The target is the DUF2195 domain-containing protein from Agrobacterium.

Target sequence: MSRCRLGQMLFLLTLGSSSPSFAQTANSGSRNIQAAIMLDEVAAPVLGTAMCRVNEECDVISNAEPRIKLSITLNQQDGELGTMVIECSADCSFVSGRSRVSLQNQRSFEIFDGAERGEIKLVLKPRRKIGDVFLIVR

Starting minibinder sequence: MSKNYKFTKKEEEVLKKLAKFIKEELSKDGKTYTVGFRKPGKKVILVEVNGEPYDLNLYEIIKRLKPNDEEEIKRYAKTLAELLKELLSQ

Computed backbone of the complex, before any changes:
């Protein structure tokens, strides 16, 4: 007598509710982005490069010392390439007083010490320029 | 065509020095480079290396730089050359 079980395992539970029709995003439309951050009081620039996909935040620079992160989110709507965000260990900002800027046709950006909160702030002392960002987008 | 806009006198003075210093920095690898600029728009100044333009608009920097501040121009040139060198070595 072989040990064959009566193995008619014939109830197939066909709950086909997990249909795998995923809305997959095509992942074309990426750009190579090179960046340099030039700090006025630091001799060597901070460099970075990344392949950035559309609609994904990508870190082009992530530096420990000086502590600086530069990230870009590309946009495919029009001639505007997306947005760029800078983070410094001490607060820093672009000319607008914000840490965020739209790329458009601009490839060089001034960086300032501190950030504006957007409330009333009597500007008794203008923010000091501390450096520049340069981008090459391919 | 593409090269439509004249440089101002100040722009010419700054760009001449910037091109010189960028070329000096690039040439540290022992190779020969040509560095130039073109102005395809009223507020667009692009650097060219060996005849190839790069999508790096320098207009606002050039407007800010003073022709007689060569140390500042040299600081910018060094950073730009380092940024460009990675592309040129591919």

All structures here are predicted, and the verdicts on binding are computed from them rather than measured.

The binder's loop residue L56 rests against the target's F134 and I136. Is the L56N variant a stronger binder than the starting design?

Prediction: Yes, much stronger, and the swap is carried forward. N56 keeps only the contact with I136, but its neighbor D55 now forms a backbone-to-backbone hydrogen bond with the target's V137. A few other contacts go, including a hydrogen bond from binder N57 to target S108. Asparagine probably lets the loop settle along the target's strand in a way that leucine does not.

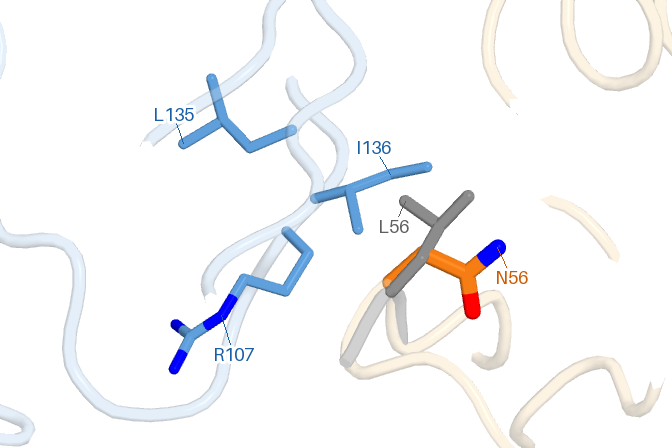
L56N beside target R107, L135 and I136, with the old binder laid onto the new pose, the old side chain gray, the new one orange and target residues blue. These views use one predicted model apiece and draw its polar contacts as dashes; only those that persist from model to model count as bonds in the text.

On helix 3, the binder's R75 lies against the target's M38 and forms a salt bridge with its D40. Would R75F likely compromise the binder's hold?

Prediction: Yes, likely severely, so R75 stays. The variant finds no reliable placement on the target. Phenylalanine could suit a methionine neighbor, but it cannot replace arginine's charge or hydrogen bonds, which may explain the loss.

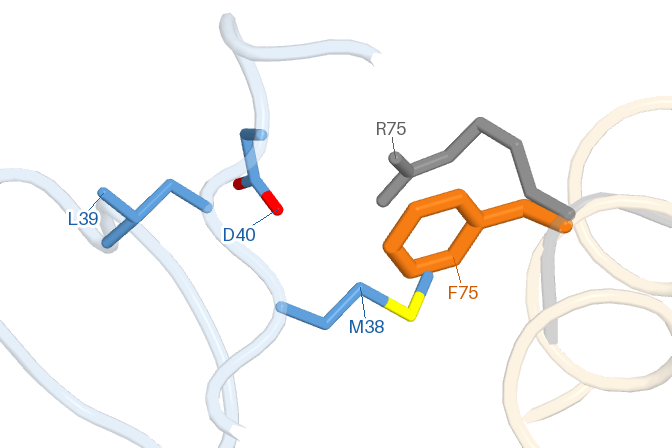
R75F laid onto the earlier design's pose, near target M38, L39 and D40.

The binder's loop residue N57 hydrogen-bonds to the backbone of target N105 and leans on target R107. Might the N57Q variant be expected to bind more poorly?

Prediction: Yes, far poorer binding is expected, and the swap is dropped. No dependable complex emerges. Glutamine offers the same amide on a side chain one carbon longer, so the fit here seems to depend on asparagine's shorter reach.

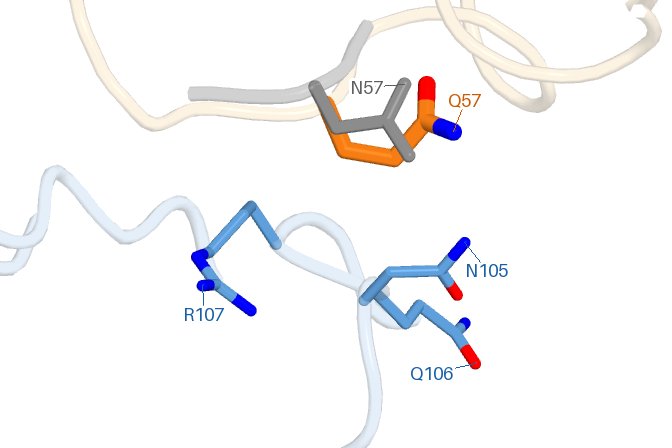
N57Q with target N105, Q106 and R107.

E60, on the binder's helix 2, sits against the target's Q106. Does E60N leave the binder binding better or worse than the best design so far?

Prediction: Better, and E60N is kept. N60 only grazes the target's Q106 and S108, while binder R64 gains contact with target K129. These small shifts do not clearly explain the improvement.

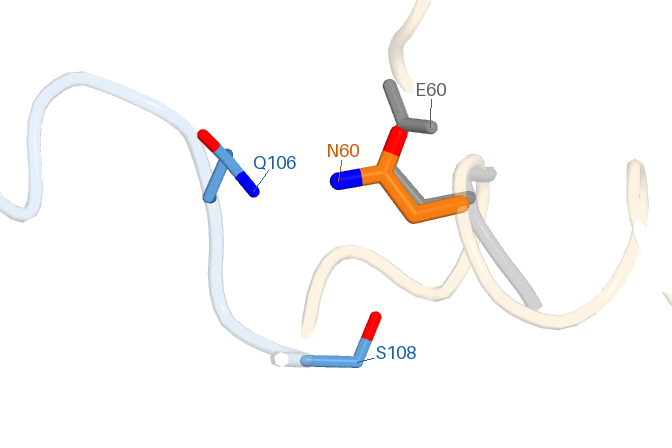
E60N beside target Q106 and S108.

Y76, on the binder's helix 3, nestles among the target's M38, D132 and F134 and hydrogen-bonds to that aspartate. Is the Y76N variant a stronger binder?

Prediction: No, it is a much weaker one, and Y76 stays. The variant has no convincing bound arrangement. Tyrosine combines a broad ring for nonpolar neighbors with a hydroxyl at its tip, and asparagine is probably too small to fill either role.

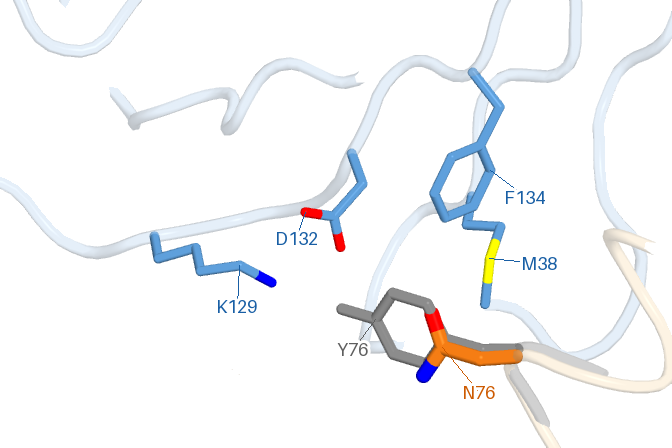
Y76N laid onto the earlier design's pose, among target M38, K129, D132 and F134.

In the best design so far, the binder's R75 touches target M38 and hydrogen-bonds to the backbone of target L39. Would R75K likely compromise the hold?

Prediction: Yes, likely by a wide margin, so the swap is set aside. K75 still touches M38 but loses the hydrogen bond. Positive charge alone appears insufficient: arginine's longer side chain, with its flat guanidinium tip, may reach partners that lysine cannot.

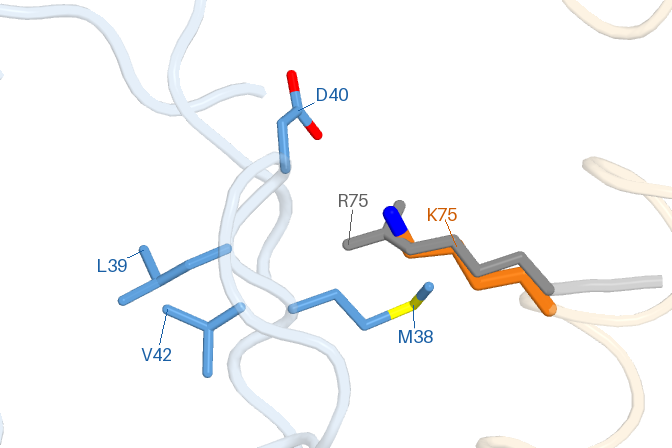
R75K near target M38, L39, D40 and V42.

The binder's loop residue N56 contacts the target's I136. Might the N56F variant be expected to bind more poorly?

Prediction: Yes, much poorer binding is expected, and N56 remains. How this variant would sit on the target is uncertain. Despite the nonpolar surface nearby, a bulky ring may keep the loop from lying close to the target's strand.

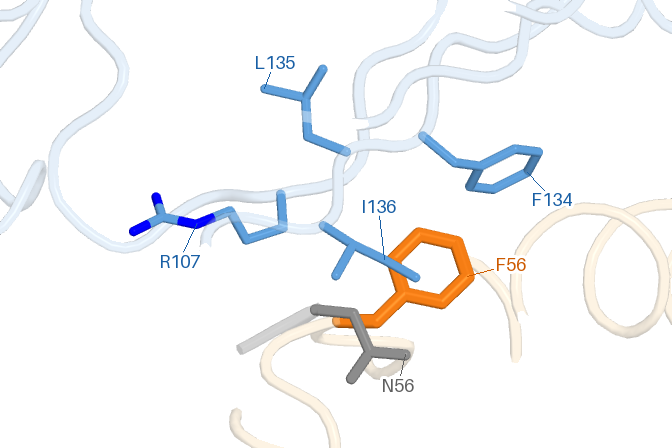
N56F with target R107, F134, L135 and I136.

R75I puts a branched, nonpolar side chain where the binder's arginine meets target M38 and the backbone of target L39. Does it leave binding better or worse than in the best design so far?

Prediction: Far worse, and arginine is retained. The variant yields no trustworthy complex. With phenylalanine, lysine and isoleucine all faring badly, this position seems to need arginine's particular mix of length and hydrogen bonding.

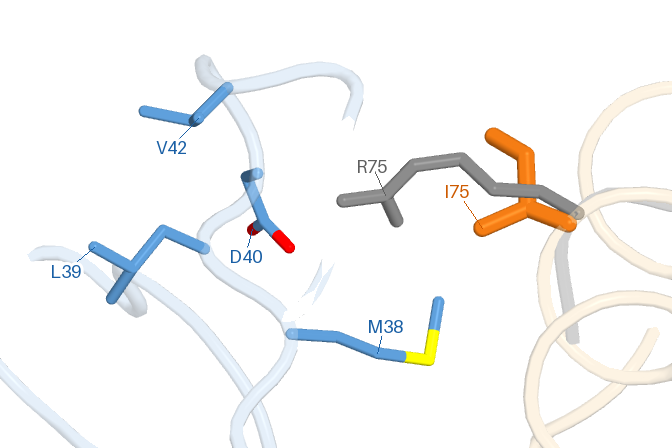
R75I laid onto the earlier design's pose, near target M38, L39, D40 and V42.

The binder's loop residue D55 forms a salt bridge with target R107 and lies against target V137, the two backbones sharing a hydrogen bond. Is the D55F variant a stronger binder?

Prediction: No, it is far weaker, so D55 stays. No well-defined binding position is found. The swap removes a charge and adds a large ring at once, and this design alone cannot say which matters more.

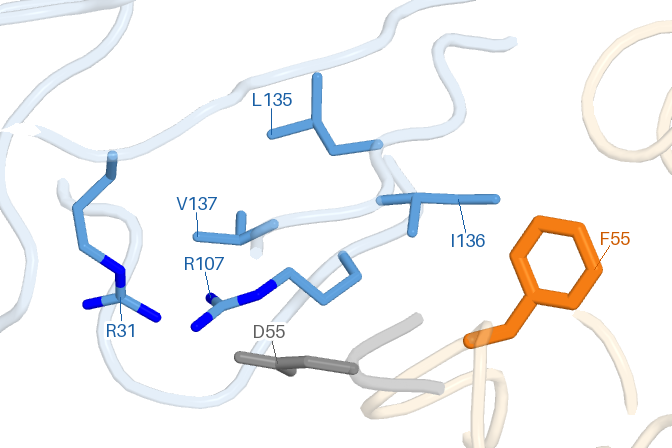
D55F laid onto the earlier design's pose, with target R31, R107, L135, I136 and V137.

N56L returns the starting leucine to the binder's loop, where asparagine touches target I136, this time with E60N in place. Would it likely compromise the hold?

Prediction: Yes, likely a great deal, and N56 is kept. L56 reaches the target's R107 and F134, but binder D55 loses its backbone bond to target V137, and binder N57 loses its bond to target N105. Together with the L56N and N56F designs, this suggests that asparagine's value lies in positioning its neighbors.

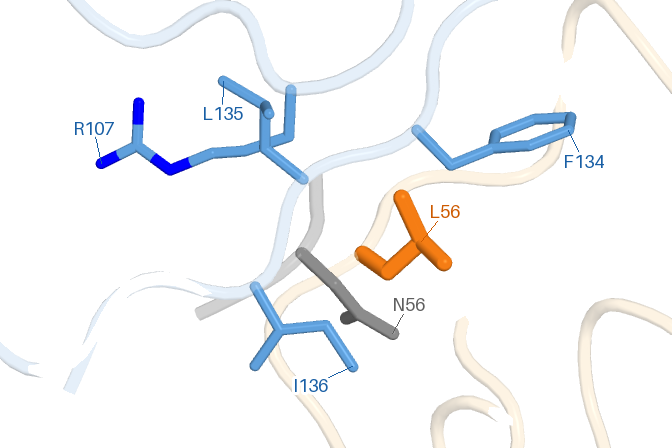
N56L beside target R107, F134, L135 and I136.

Toward the end of helix 3, the binder's E86 hydrogen-bonds to the target's Q34. Might the E86L variant be expected to bind more poorly?

Prediction: No; it should bind better, and the swap is carried forward. L86 only brushes the target's Q34, L47 and G48. Nearby, binder L83 trades a backbone hydrogen bond to Q34 for packing against target Q34 and F134, and binder E52 gains a salt bridge with target R138. The benefit may come from a snugger seating of the helix more than from the new leucine's own contacts.

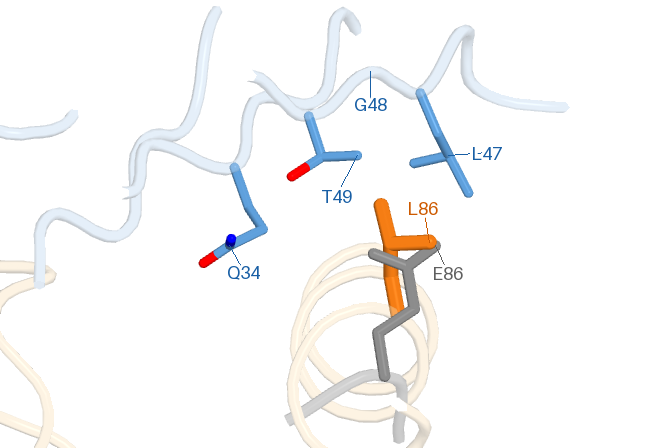
E86L near target Q34, L47, G48 and T49.

I61, on the binder's helix 2, presses against the target's S108 and F134. Does I61L leave binding better or worse than in the best design so far?

Prediction: Better, so I61L joins the design. L61 keeps F134 and lets go of S108. Binder L58 now meets F134 too, and binder L86 settles against target G48, although the binder's E52 salt bridge and its Y54 contact with target I136 disappear. Moving the side chain's branch point probably lets the nonpolar residues fit more closely around the target's ring.

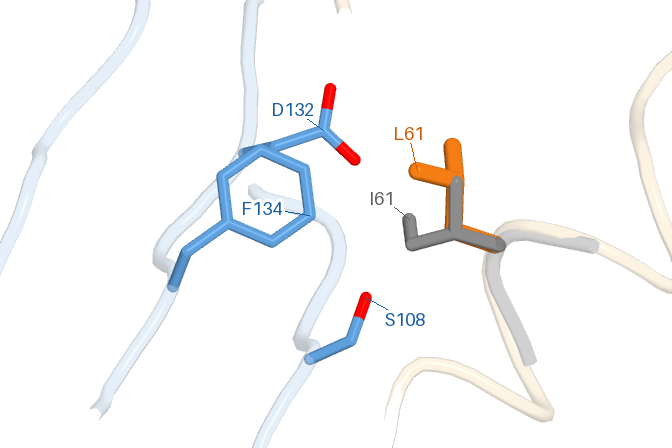
I61L with target S108, D132 and F134.

Also on helix 2, the binder's R64 forms salt bridges with the target's E110 and D132, while lying near the like charge of its K129. Is the R64P variant a stronger binder?

Prediction: No, it is much weaker, and R64 stays. P64 makes no lasting contact with the target, and binder L58 and L80 both lose touch with target F134. The missing salt bridges are a likely cause, and proline may also distort the helix because it lacks a backbone NH.

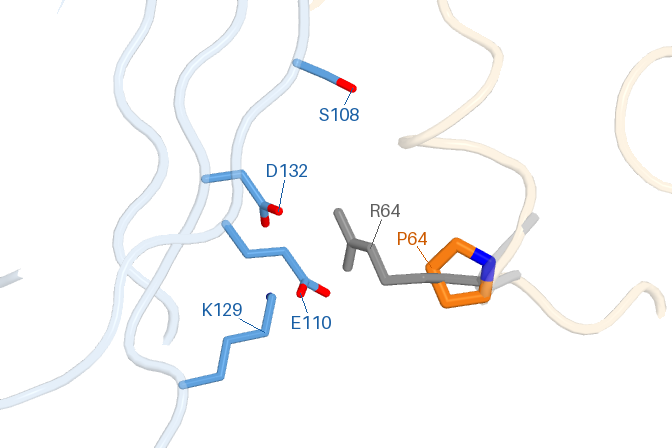
R64P among target S108, E110, K129 and D132.

The binder's C-terminal residue, Q90, makes only glancing contact with the target's Q34 and T49. Would Q90M likely compromise the hold?

Prediction: Unlikely; the hold probably stays about the same, and the swap is not adopted. M90 rests on target Q34, while binder L86 loses contact with target T49. The two changes may cancel, or the chain's tip may simply contribute little.

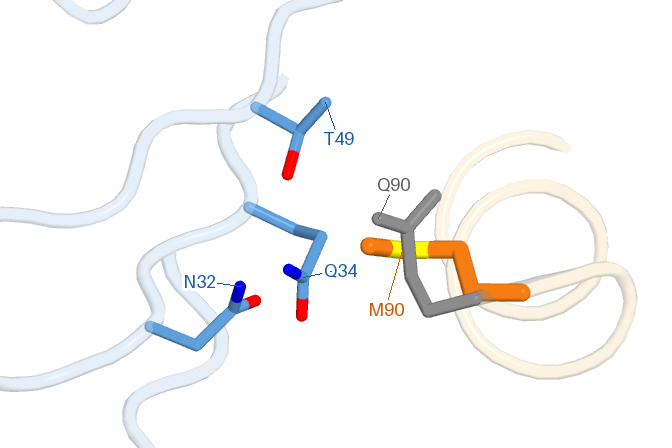
Q90M beside target N32, Q34 and T49.

L80, on the binder's helix 3, touches the target's F134. Might the L80V variant be expected to bind more poorly?

Prediction: No; binding should be similar, and L80 is left in place. The shorter valine has no consistent target contact, but binder E82 picks up target L47 and binder L83 picks up target L135. Small adjustments along the helix may make up for the gap.

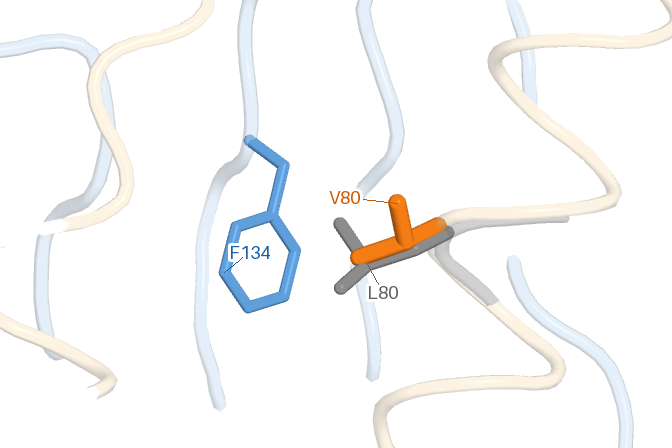
L80V next to target F134.

L87, near the end of the binder's helix 3, lies against the target's Q34, I136 and R138. Does L87Y leave binding better or worse than in the best design so far?

Prediction: Neither; binding looks about equal, so L87 remains. Y87 keeps the same partners and adds hydrogen bonds to target R138, while binder L86 loses target T49. New hydrogen bonds need not bring a net gain, perhaps because those polar groups could bond with water just as well.

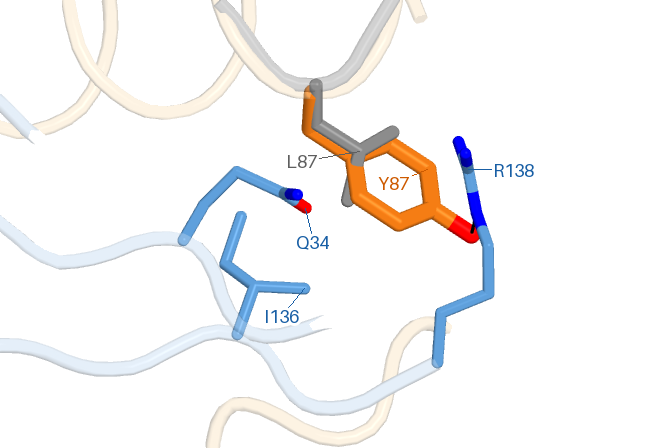
L87Y with target Q34, I136 and R138.

The binder's E82, on helix 3, rests on P45 in a target loop. Is the E82L variant a stronger binder?

Prediction: No, it binds about as well, and E82 stays. L82 touches the same proline. The contact probably uses only the side chain's carbon atoms, which either residue can supply.

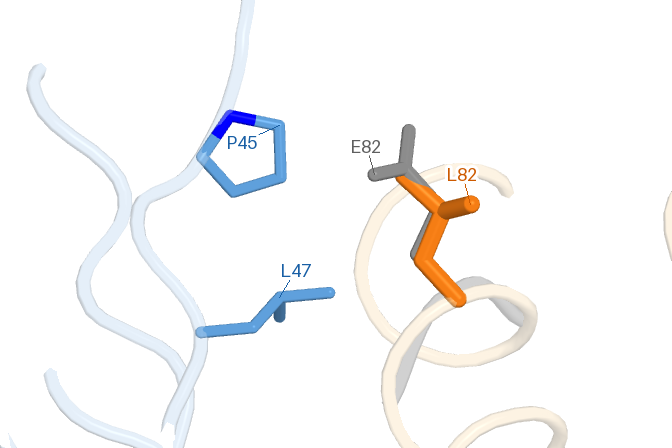
E82L near target P45 and L47.

D55L replaces the binder's loop aspartate, which still pairs with target R107 by charge and with target V137 through the backbone. Would it likely compromise the hold?

Prediction: Unlikely; the hold is probably much the same, and the swap is not carried forward. L55 gives up those contacts and lies against target I136, which binder N56 no longer touches. Elsewhere, binder N60 gains a hydrogen bond to target Q106. New contacts appear to offset the lost ones, so the D55F result more likely reflects the ring's bulk or shape than the missing charge.

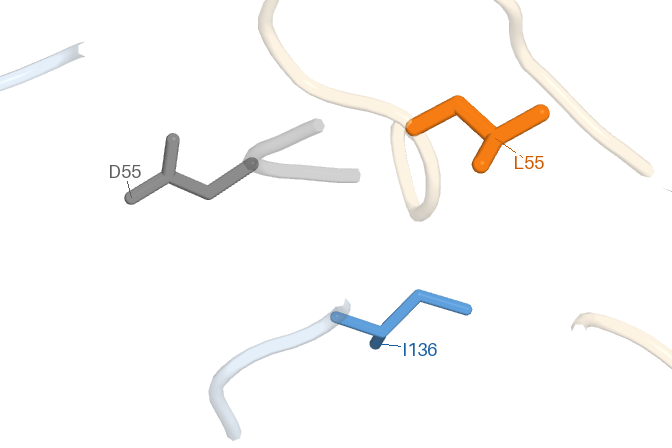
D55L beside target I136, with the old binder laid onto the new pose.

T79, on the binder's helix 3, is tucked among the target's M38, P45 and F134. Might the T79E variant be expected to bind more poorly?

Prediction: Yes, far poorer binding is expected, and T79 is retained. The variant cannot be placed on the target with any certainty. A longer, charged side chain is probably hard to accommodate among these nonpolar neighbors.

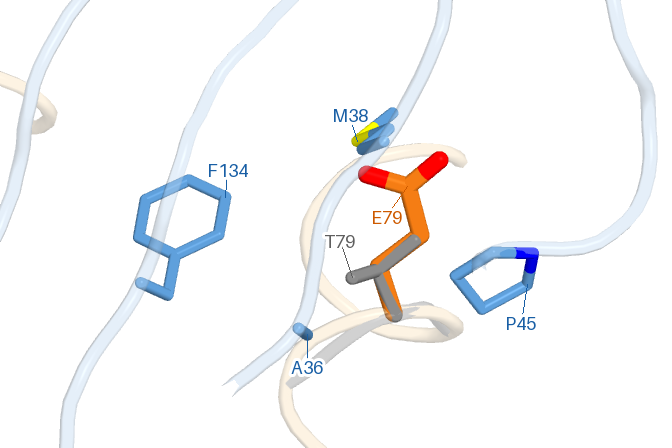
T79E laid onto the earlier design's pose, among target A36, M38, P45 and F134.

The best design overall carries L56N, E60N, I61L and E86L. Its interface is modelled with confidence, and it is predicted to bind far better than the starting design.

Final sequence: MSKNYKFTKKEEEVLKKLAKFIKEELSKDGKTYTVGFRKPGKKVILVEVNGEPYDNNLYNLIKRLKPNDEEEIKRYAKTLAELLKLLLSQ

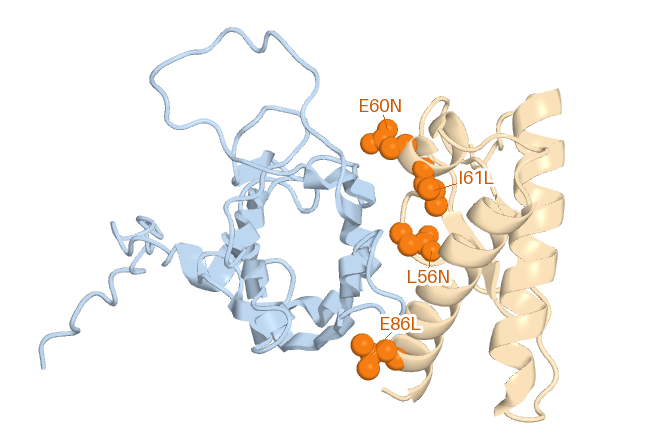
The whole final complex, with the target pale blue, the binder pale orange and the side chains that differ from the start shown as orange spheres.

The predictions favor a binder that covers the target's nonpolar strand surface at M38, F134 and I136 with well-fitted side chains. On the binder, that means tyrosine at 76, which also bonds to target D132, a small uncharged residue such as threonine at 79, and leucine over isoleucine at 61. The binder's L58, L80, L83, L84 and L87 complete the cover, and leucine is preferred to glutamate at its edge, position 86.

Around that patch, the predictions favor specific polar residues on the binder. Arginine at 64 meets the target's E110 and D132, and arginine at 75 reaches its M38 to D40 stretch. In the loop, asparagine at 56 appears to let binder residues 55 and 57 hydrogen-bond to the target's backbone, with asparagine also preferred at 57. Position 55 accepts aspartate or leucine, through different contacts.

The choices to avoid on the binder are phenylalanine at 55, leucine or phenylalanine at 56, proline at 64, nonpolar replacements at 75, a short side chain such as asparagine at 76, and glutamate at 79. Even the conservative swaps N57Q and R75K carry large predicted costs, whereas those tried at 80, 82, 87 and 90 leave predicted binding about the same.